# Editing a minibinder against a DUF5082 domain-containing protein

The target is a DUF5082 domain-containing protein from Bacillaceae, possibly just one domain of it: MDYYALLSGLIGTIIGGLITWLNTRYSLNKQFKLQAQREELKELKDERIALNSVKKEINHNLIQLGATKKIMDVEKMEYINYKASNQNNNLKMDKWNKHSDIIESMDDFPLTTLQALYVNLSFEISNQMTDKKRTIKGIDQCLKASKDIEEYLKVYHPRQ

The starting binder has 64 residues: GLTKSDVELFREYARLGADPDEAFVPFKAAGGLPFDDPEEFARFMRRLAAMDDEEFERFAAQFR

Predicted complex (target, then binder):
């Protein structure tokens, strides 16, 4: 009986077991990295959906503010009271209310104009009144906020 | 009628990708549009968005 042949077979089994263990550990680590990457991509997708939804709402509100300014210009009014005129403004905040937590959690998005815009819109919706100065400010805020969103959406922003 | 301010705003609407059909009704009701046909307004907005800044400034100069 060749003892070196028996020892060689035993050592080969041990080495094969170690290689298998190292390969399994490597595969599991790779799998965890891929899962983390998929979760990051999902987060980025959710952020882009939120920004697109809010951008559409901003464009709607921009149109309504523009029309309100036109009414005040044509009628030579400095103020409008929707309650007294038995009218409703058609300003919307639903998309902002739904998505603001996600958008405000973004580190690399310029939030200042967008947040100020929706504070201004909230005041107008709550009081059912506005003036020309507030309306012009709202228009400028909508234009800048929509442009900020559009510029962000042009570029993929991977998180680290 | 249309003012220079209106034309500037409509150009910005179009360049941001706002829907011209959504804008037609409220601006028509506000008494600011010389268009009776929403498609005519939509073509006007697309024309404004396609102008470069020099072409637009020459066009806009005809409005008060």
């Amino acid at each position: 009986m060749d003892y070196y042949a028996l020892l060689s077979g035993l050592i080969g089994t041990i080495i094969g077991g170690l290689i298998t263990w190292l390969n399994t550990r490597y595969s599991l680590n790779k799998q965890f990295k891929l899962q983390a990457q998929r979760e990051e991509l999902k987060e980025l997708k959710d952020e882009r959906i939120a920004l697109n939804s809010v951008k559409k709402e901003i464009n709607h509100n921009l149109i309504q503010l523009g029309a309100t300014k036109k009414i005040m210009d044509v009628e030579k009014m400095e103020y409008i009271n929707y309650k007294a005129s038995n009218q409703n403004n058609n300003l919307k905040m639903d998309k902002w209310n739904k998505h603001s937590d996600i958008i405000e959690s973004m580190d690399d998005f310029p939030l200042t104009t967008l947040q100020a815009l929706y504070v201004n819109l909230s005041f107008e919706i709550s009081n059912q009144m506005t003036d020309k100065k507030r309306t012009i400010k709202g228009i400028d805020q909508c234009l800048k906020a929509s442009k900020d969103i559009e510029e962000y959406l042009k570029v993929y922003h991977p998180r680290q | 009628g249309l003012t220079k301010s209106d034309v500037e705003l409509f150009r910005e609407y179009a360049r941001l990708g706002a829907d011209p059909d959504e804008a037609f009704v409220p601006f028509k009701a506000a008494g600011g549009l010389p268009f009776d046909d929403p498609e005519e307004f939509a073509r006007f907005m697309r024309r404004l968005a396609a102008m470069d800044d020099e072409e637009f400034e020459r066009f806009a100069a005809q409005f008060r």

The site is helical and draws on two stretches of the target, K55 to V74 and I139 to E150. From the binder's first helix, D6 forms a salt bridge with target K70, Y13 rests on L62 and I63, and E12 and L16 lie against L143. From its second helix, E22, A23, F27 and A30 follow the target from H60 to I71.

Every structure and outcome here comes from prediction, and no binding was measured. Each variant is made from the best design so far, called the reference, and compared with it.

## What do E12->L and E22->L do together?

The pair is expected to hurt badly. In the reference, binder E12 touches target L143, while E22 hydrogen-bonds to H60 and lies against I63. With both acids replaced by leucine, the binder has no reliable placement, and the blame cannot be divided.

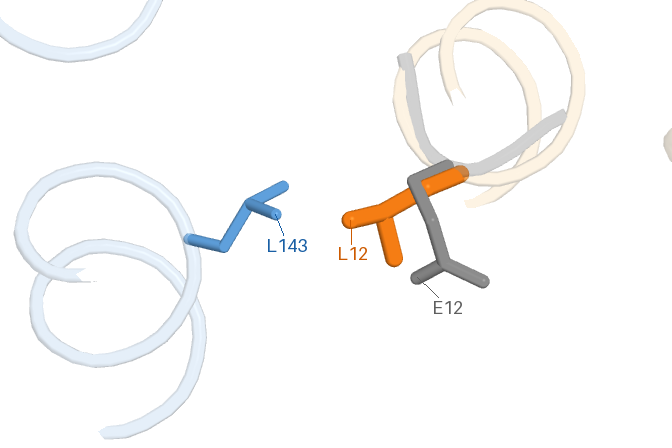
E12->L near target L143, with the variant laid onto the earlier pose, the old side chain gray, the new one orange and the target blue. Only one of the repeated predictions is pictured each time, with dashes for its possible hydrogen bonds; the text follows the consensus of the predictions, so the two can differ.

## How does F27->E fare?

A large loss is expected. The binder's F27 ring covers target G66, A67 and K70, but with glutamate the pose becomes uncertain. Although an acid could pair with lysine, it is probably a poor cover for the small, nonpolar glycine and alanine.

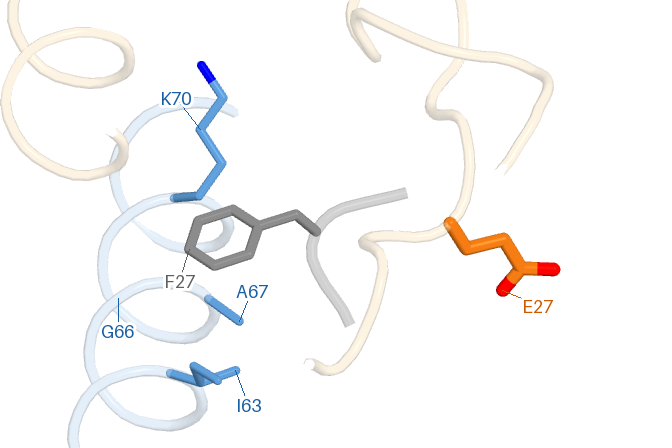
F27->E, laid onto the earlier pose, with target I63, G66, A67 and K70.

## What comes of A23->E?

This edit is expected to hurt severely. Binder A23 sits against target I63, and the variant yields no dependable pose. A longer, charged side chain may fit poorly against that hydrophobic residue.

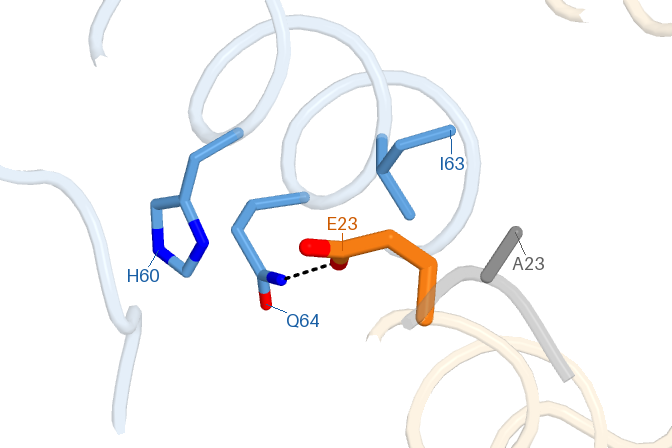
A23->E with target H60, I63 and Q64.

## What follows from A29->Q with D37->T?

Together they are expected to help greatly. Neither position, 29 in the binder's second helix or 37 in a loop, touches the target consistently before or after. Binder A18 gains a contact with target I63, so the edits may act indirectly through the binder's shape, but the contacts do not show how or which edit matters. Both are carried forward in the new reference.

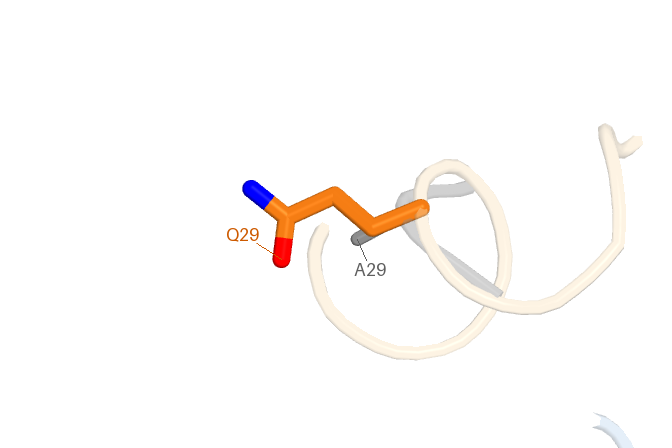
A29->Q, with no target residue close enough to be drawn.

## What about E12->L alone?

It is expected to hurt a great deal. In the current reference, binder E12 both touches target L143 and forms a salt bridge with K147. Leucine keeps the L143 contact but cannot pair with the lysine, and binder L16 also loses touch with K147. The charge appears to matter more than added hydrophobicity.

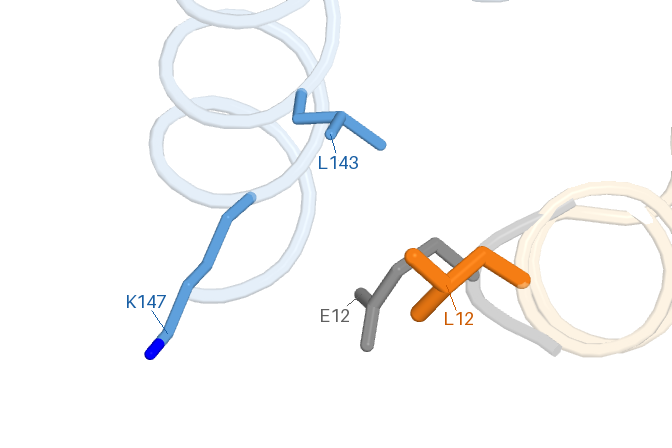
E12->L with target L143 and K147.

## Where does L16->F lead?

It is expected to be a major setback. Binder L16 lies against target L143, S146 and K147, while its backbone hydrogen-bonds to K55 and N59. Phenylalanine loses those bonds and the S146 contact. The binder's E12 salt bridge, A18 contact with I63 and E22 packing on H60 go too, suggesting that the rigid ring shifts the binder.

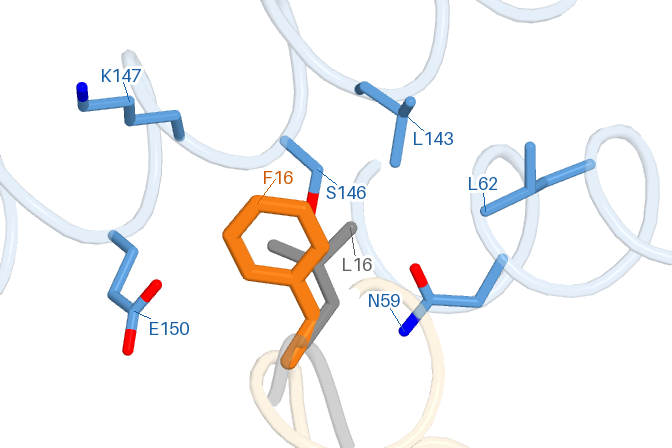
L16->F with target N59, L62, L143, S146, K147 and E150.

## How do F27->Y and A30->S perform?

The combination is expected to hurt substantially. Tyrosine keeps the ring's contacts and adds hydrogen bonds to the backbone of target G66 and A67. Serine still touches K70 but gives up alanine's contact with I71, and binder A18 leaves I63. Extra hydrogen bonds thus need not improve a design, though neither edit is isolated here.

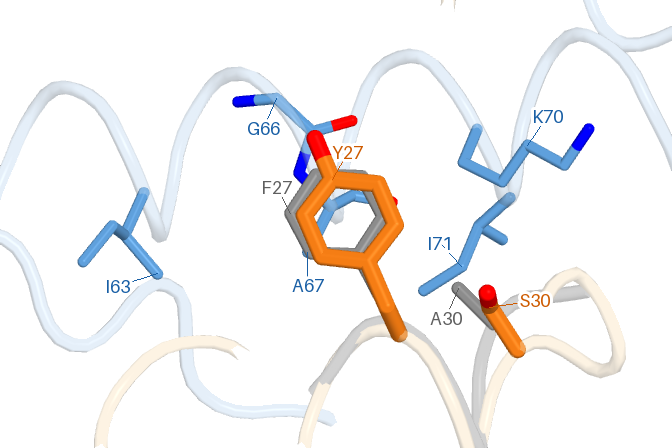
F27->Y and A30->S with target I63, G66, A67, K70 and I71.

## What happens with D6->N?

Heavy damage is expected. Binder D6 forms a salt bridge with target K70, and with asparagine the binder cannot be placed reliably. The two side chains are nearly the same size, which points to the missing negative charge.

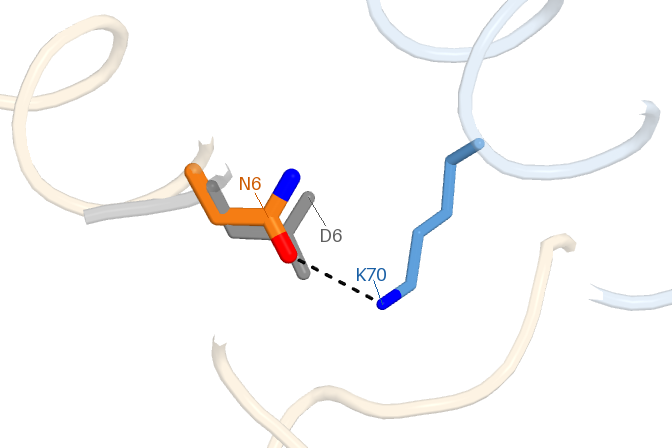
D6->N with target K70.

## What is the effect of D6->E with E12->D?

These edits are expected to hurt sharply, although both preserve charge. Binder E6 keeps the bridge to target K70, whereas the shorter D12 touches L143 but loses the bridge to K147. The L16 bond to N59 and the packing of A18 on I63 and E22 on H60 also disappear. Insufficient reach at position 12 is plausible, but D6->E may contribute.

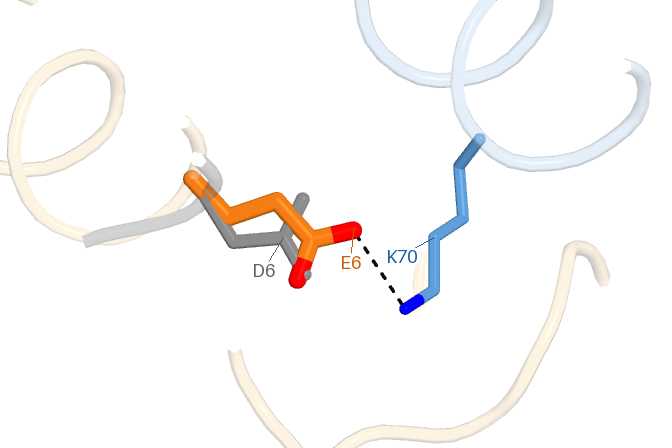
D6->E with target K70.

## How does F27->I compare?

It is expected to hurt considerably. Where the binder's ring spans target G66, A67 and K70, isoleucine only grazes A67. Binder A30 picks up A67, but Y13 loses its bond to the L62 backbone, A18 leaves I63, and E22 stops packing on H60. Hydrophobicity alone seems insufficient without a broad, flat side chain.

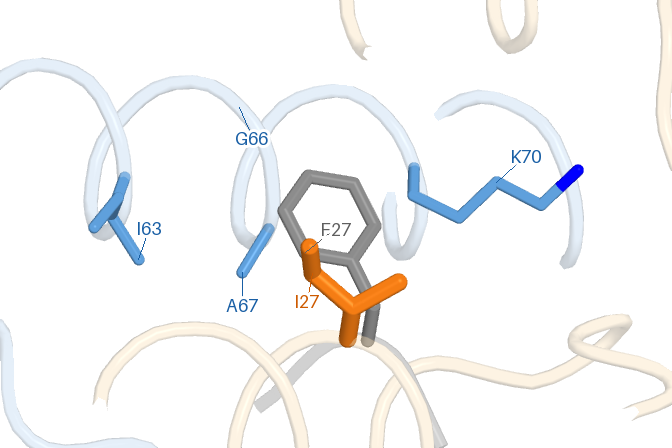
F27->I with target I63, G66, A67 and K70.

## What do L16->K and E22->Y bring?

A steep decline is expected. The binder's L16 contacts around target L143 and its E22 bond to H60 give way to an uncertain pose. Lysine may be repelled by target K55 and K147, and tyrosine removes the acid beside H60, so either could be responsible.

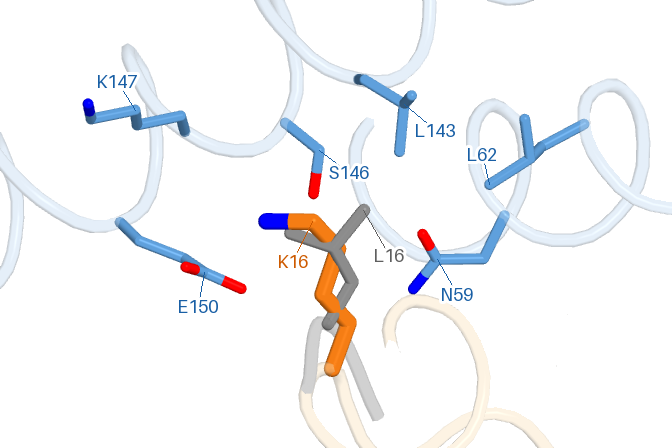
L16->K with target N59, L62, L143, S146, K147 and E150.

## What does F27->W change?

This edit is expected to help. Tryptophan touches the same target residues as phenylalanine: G66, A67 and K70. Its larger ring system probably covers the shallow glycine and alanine patch and the lysine's hydrocarbon stem more fully. W27 joins Q29 and T37 in the new reference.

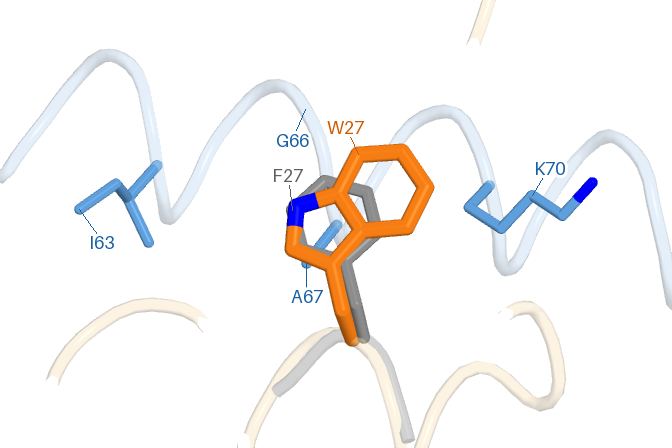
F27->W with target I63, G66, A67 and K70.

## How do R15->H and E22->H turn out?

They are expected to hurt. Binder position 15 only brushes target E150 with either residue. H22 loses glutamate's hydrogen bond and packing with H60 and scarcely reaches I63, while binder L16 comes off L143. The contacts point toward position 22, without clearing R15->H.

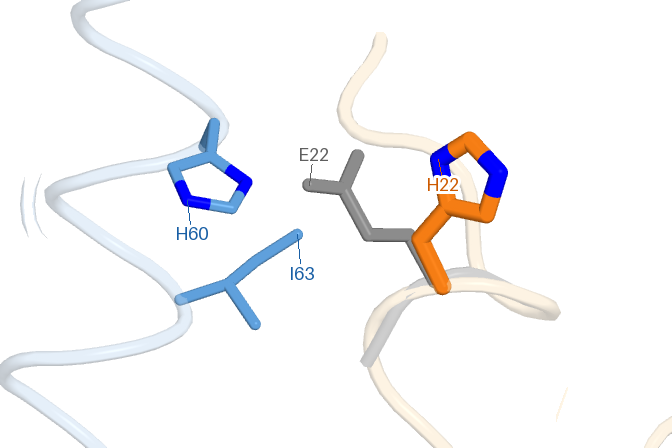
E22->H with target H60 and I63.

## What results from E12->M with L16->W?

This variant is expected to hurt markedly. Binder M12 touches target L143 but cannot form the K147 salt bridge. W16 retains leucine's packing partners and the N59 bond, but loses the K55 bond. Elsewhere in the binder, L9 gains L62 and W27 bonds to the I63 backbone, while A18 leaves N59 and I63. Lost charge and added bulk could both contribute.

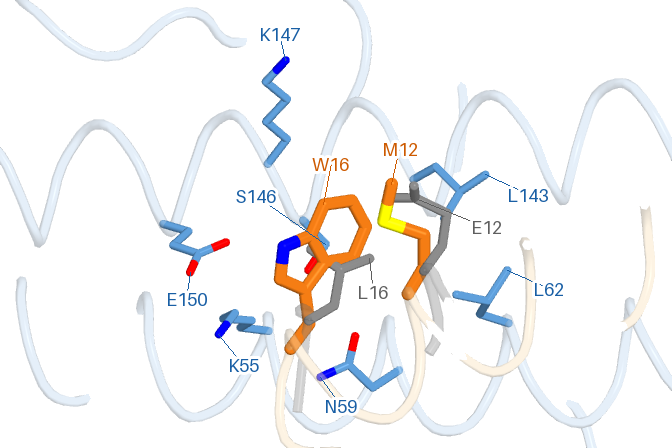
L16->W and E12->M with target K55, N59, L62, L143, S146, K147 and E150.

## Where do E12->V and W27->F leave the design?

They are expected to set it far back. Binder V12 loses the bridge to target K147 and hardly meets L143, while L16 loses its K55 bond and its S146 and K147 contacts. F27 still covers G66, A67 and K70 and adds I63. Reversing F27->W presumably costs something, but that earlier gain was smaller than this loss, suggesting that valine contributes too.

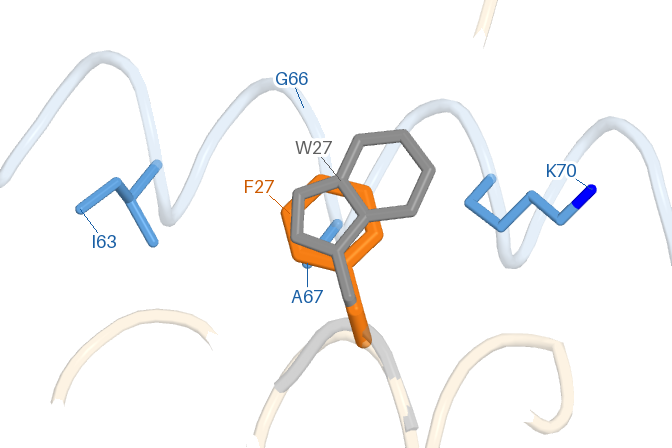
W27->F with target I63, G66, A67 and K70.

## What does E22->I do?

It is expected to hurt. Isoleucine cannot replace binder E22's hydrogen bond to target H60, and it makes only a glancing contact with I63. Binder L16 also loses L143, and A18 loses N59. This single edit suggests that glutamate's polar tip helps hold the binder in position.

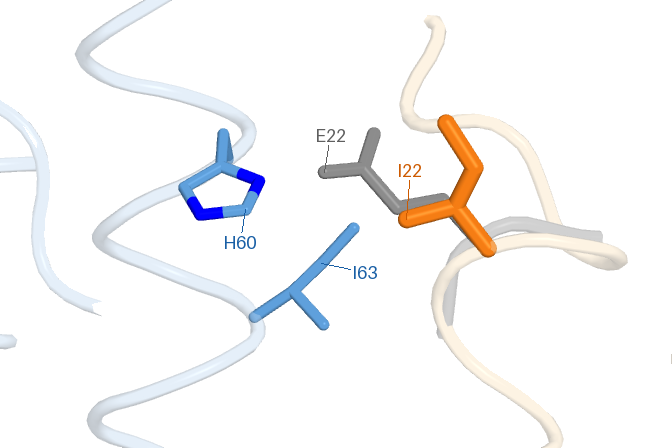
E22->I with target H60 and I63.

## And what of L16->E?

It is expected to make little difference. Binder E16 keeps the backbone bonds to target K55 and N59, still touches S146 and adds a hydrogen bond to it. Binder Y13 also gains a bond to the I63 backbone. However, packing on L143 and K147 is lost, and the new acid sits near the like-charged E150. These changes may cancel, and the reference keeps L16.

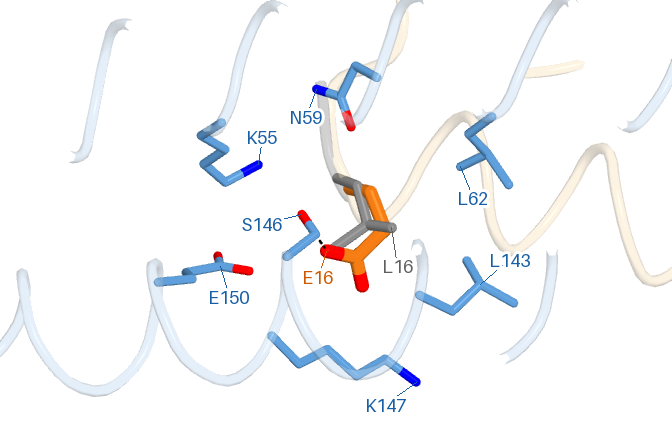
L16->E with target K55, N59, L62, L143, S146, K147 and E150.

## The resulting design and what this target wants

The best design overall carries F27->W, A29->Q and D37->T: GLTKSDVELFREYARLGADPDEAFVPWKQAGGLPFDTPEEFARFMRRLAAMDDEEFERFAAQFR

It is expected to be far better than the start, and its interface is predicted with confidence.

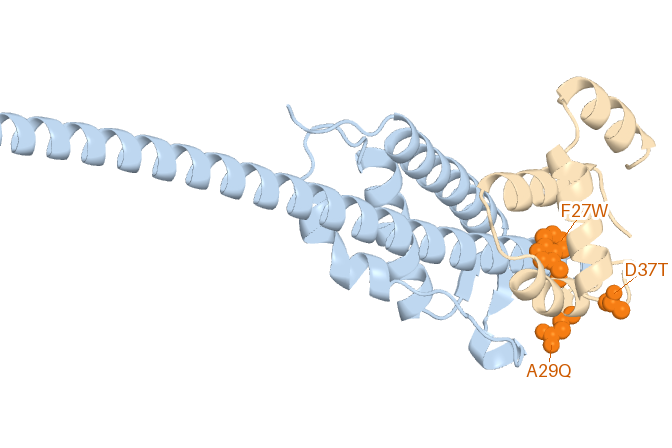
The whole final complex, with the target pale blue, the binder pale orange and the side chains that differ from the start as orange spheres.

The predictions favor acids at three binder positions: D6 facing target K70, E12 reaching K147, and E22 hydrogen-bonding to H60. Every variant that removes one of these charges fares worse, as does the one that swaps the acid lengths at 6 and 12.

Over target G66, A67 and K70, they favor a broad aromatic side chain at binder position 27, with tryptophan ahead of phenylalanine and both well ahead of isoleucine or glutamate. At 16, leucine and glutamate do about equally well, and both keep the backbone bonds to K55 and N59. Variants with a ring or lysine there do poorly, though only phenylalanine is tested alone.

Against target I63, alanine at binder position 23 is strongly preferred to glutamate. Binder Y13, A18 and A30 complete the mostly hydrophobic contact along L62, I63 and I71, although none is edited on its own. Away from the interface, the predictions favor keeping Q29 and T37 together, for reasons the contacts leave open.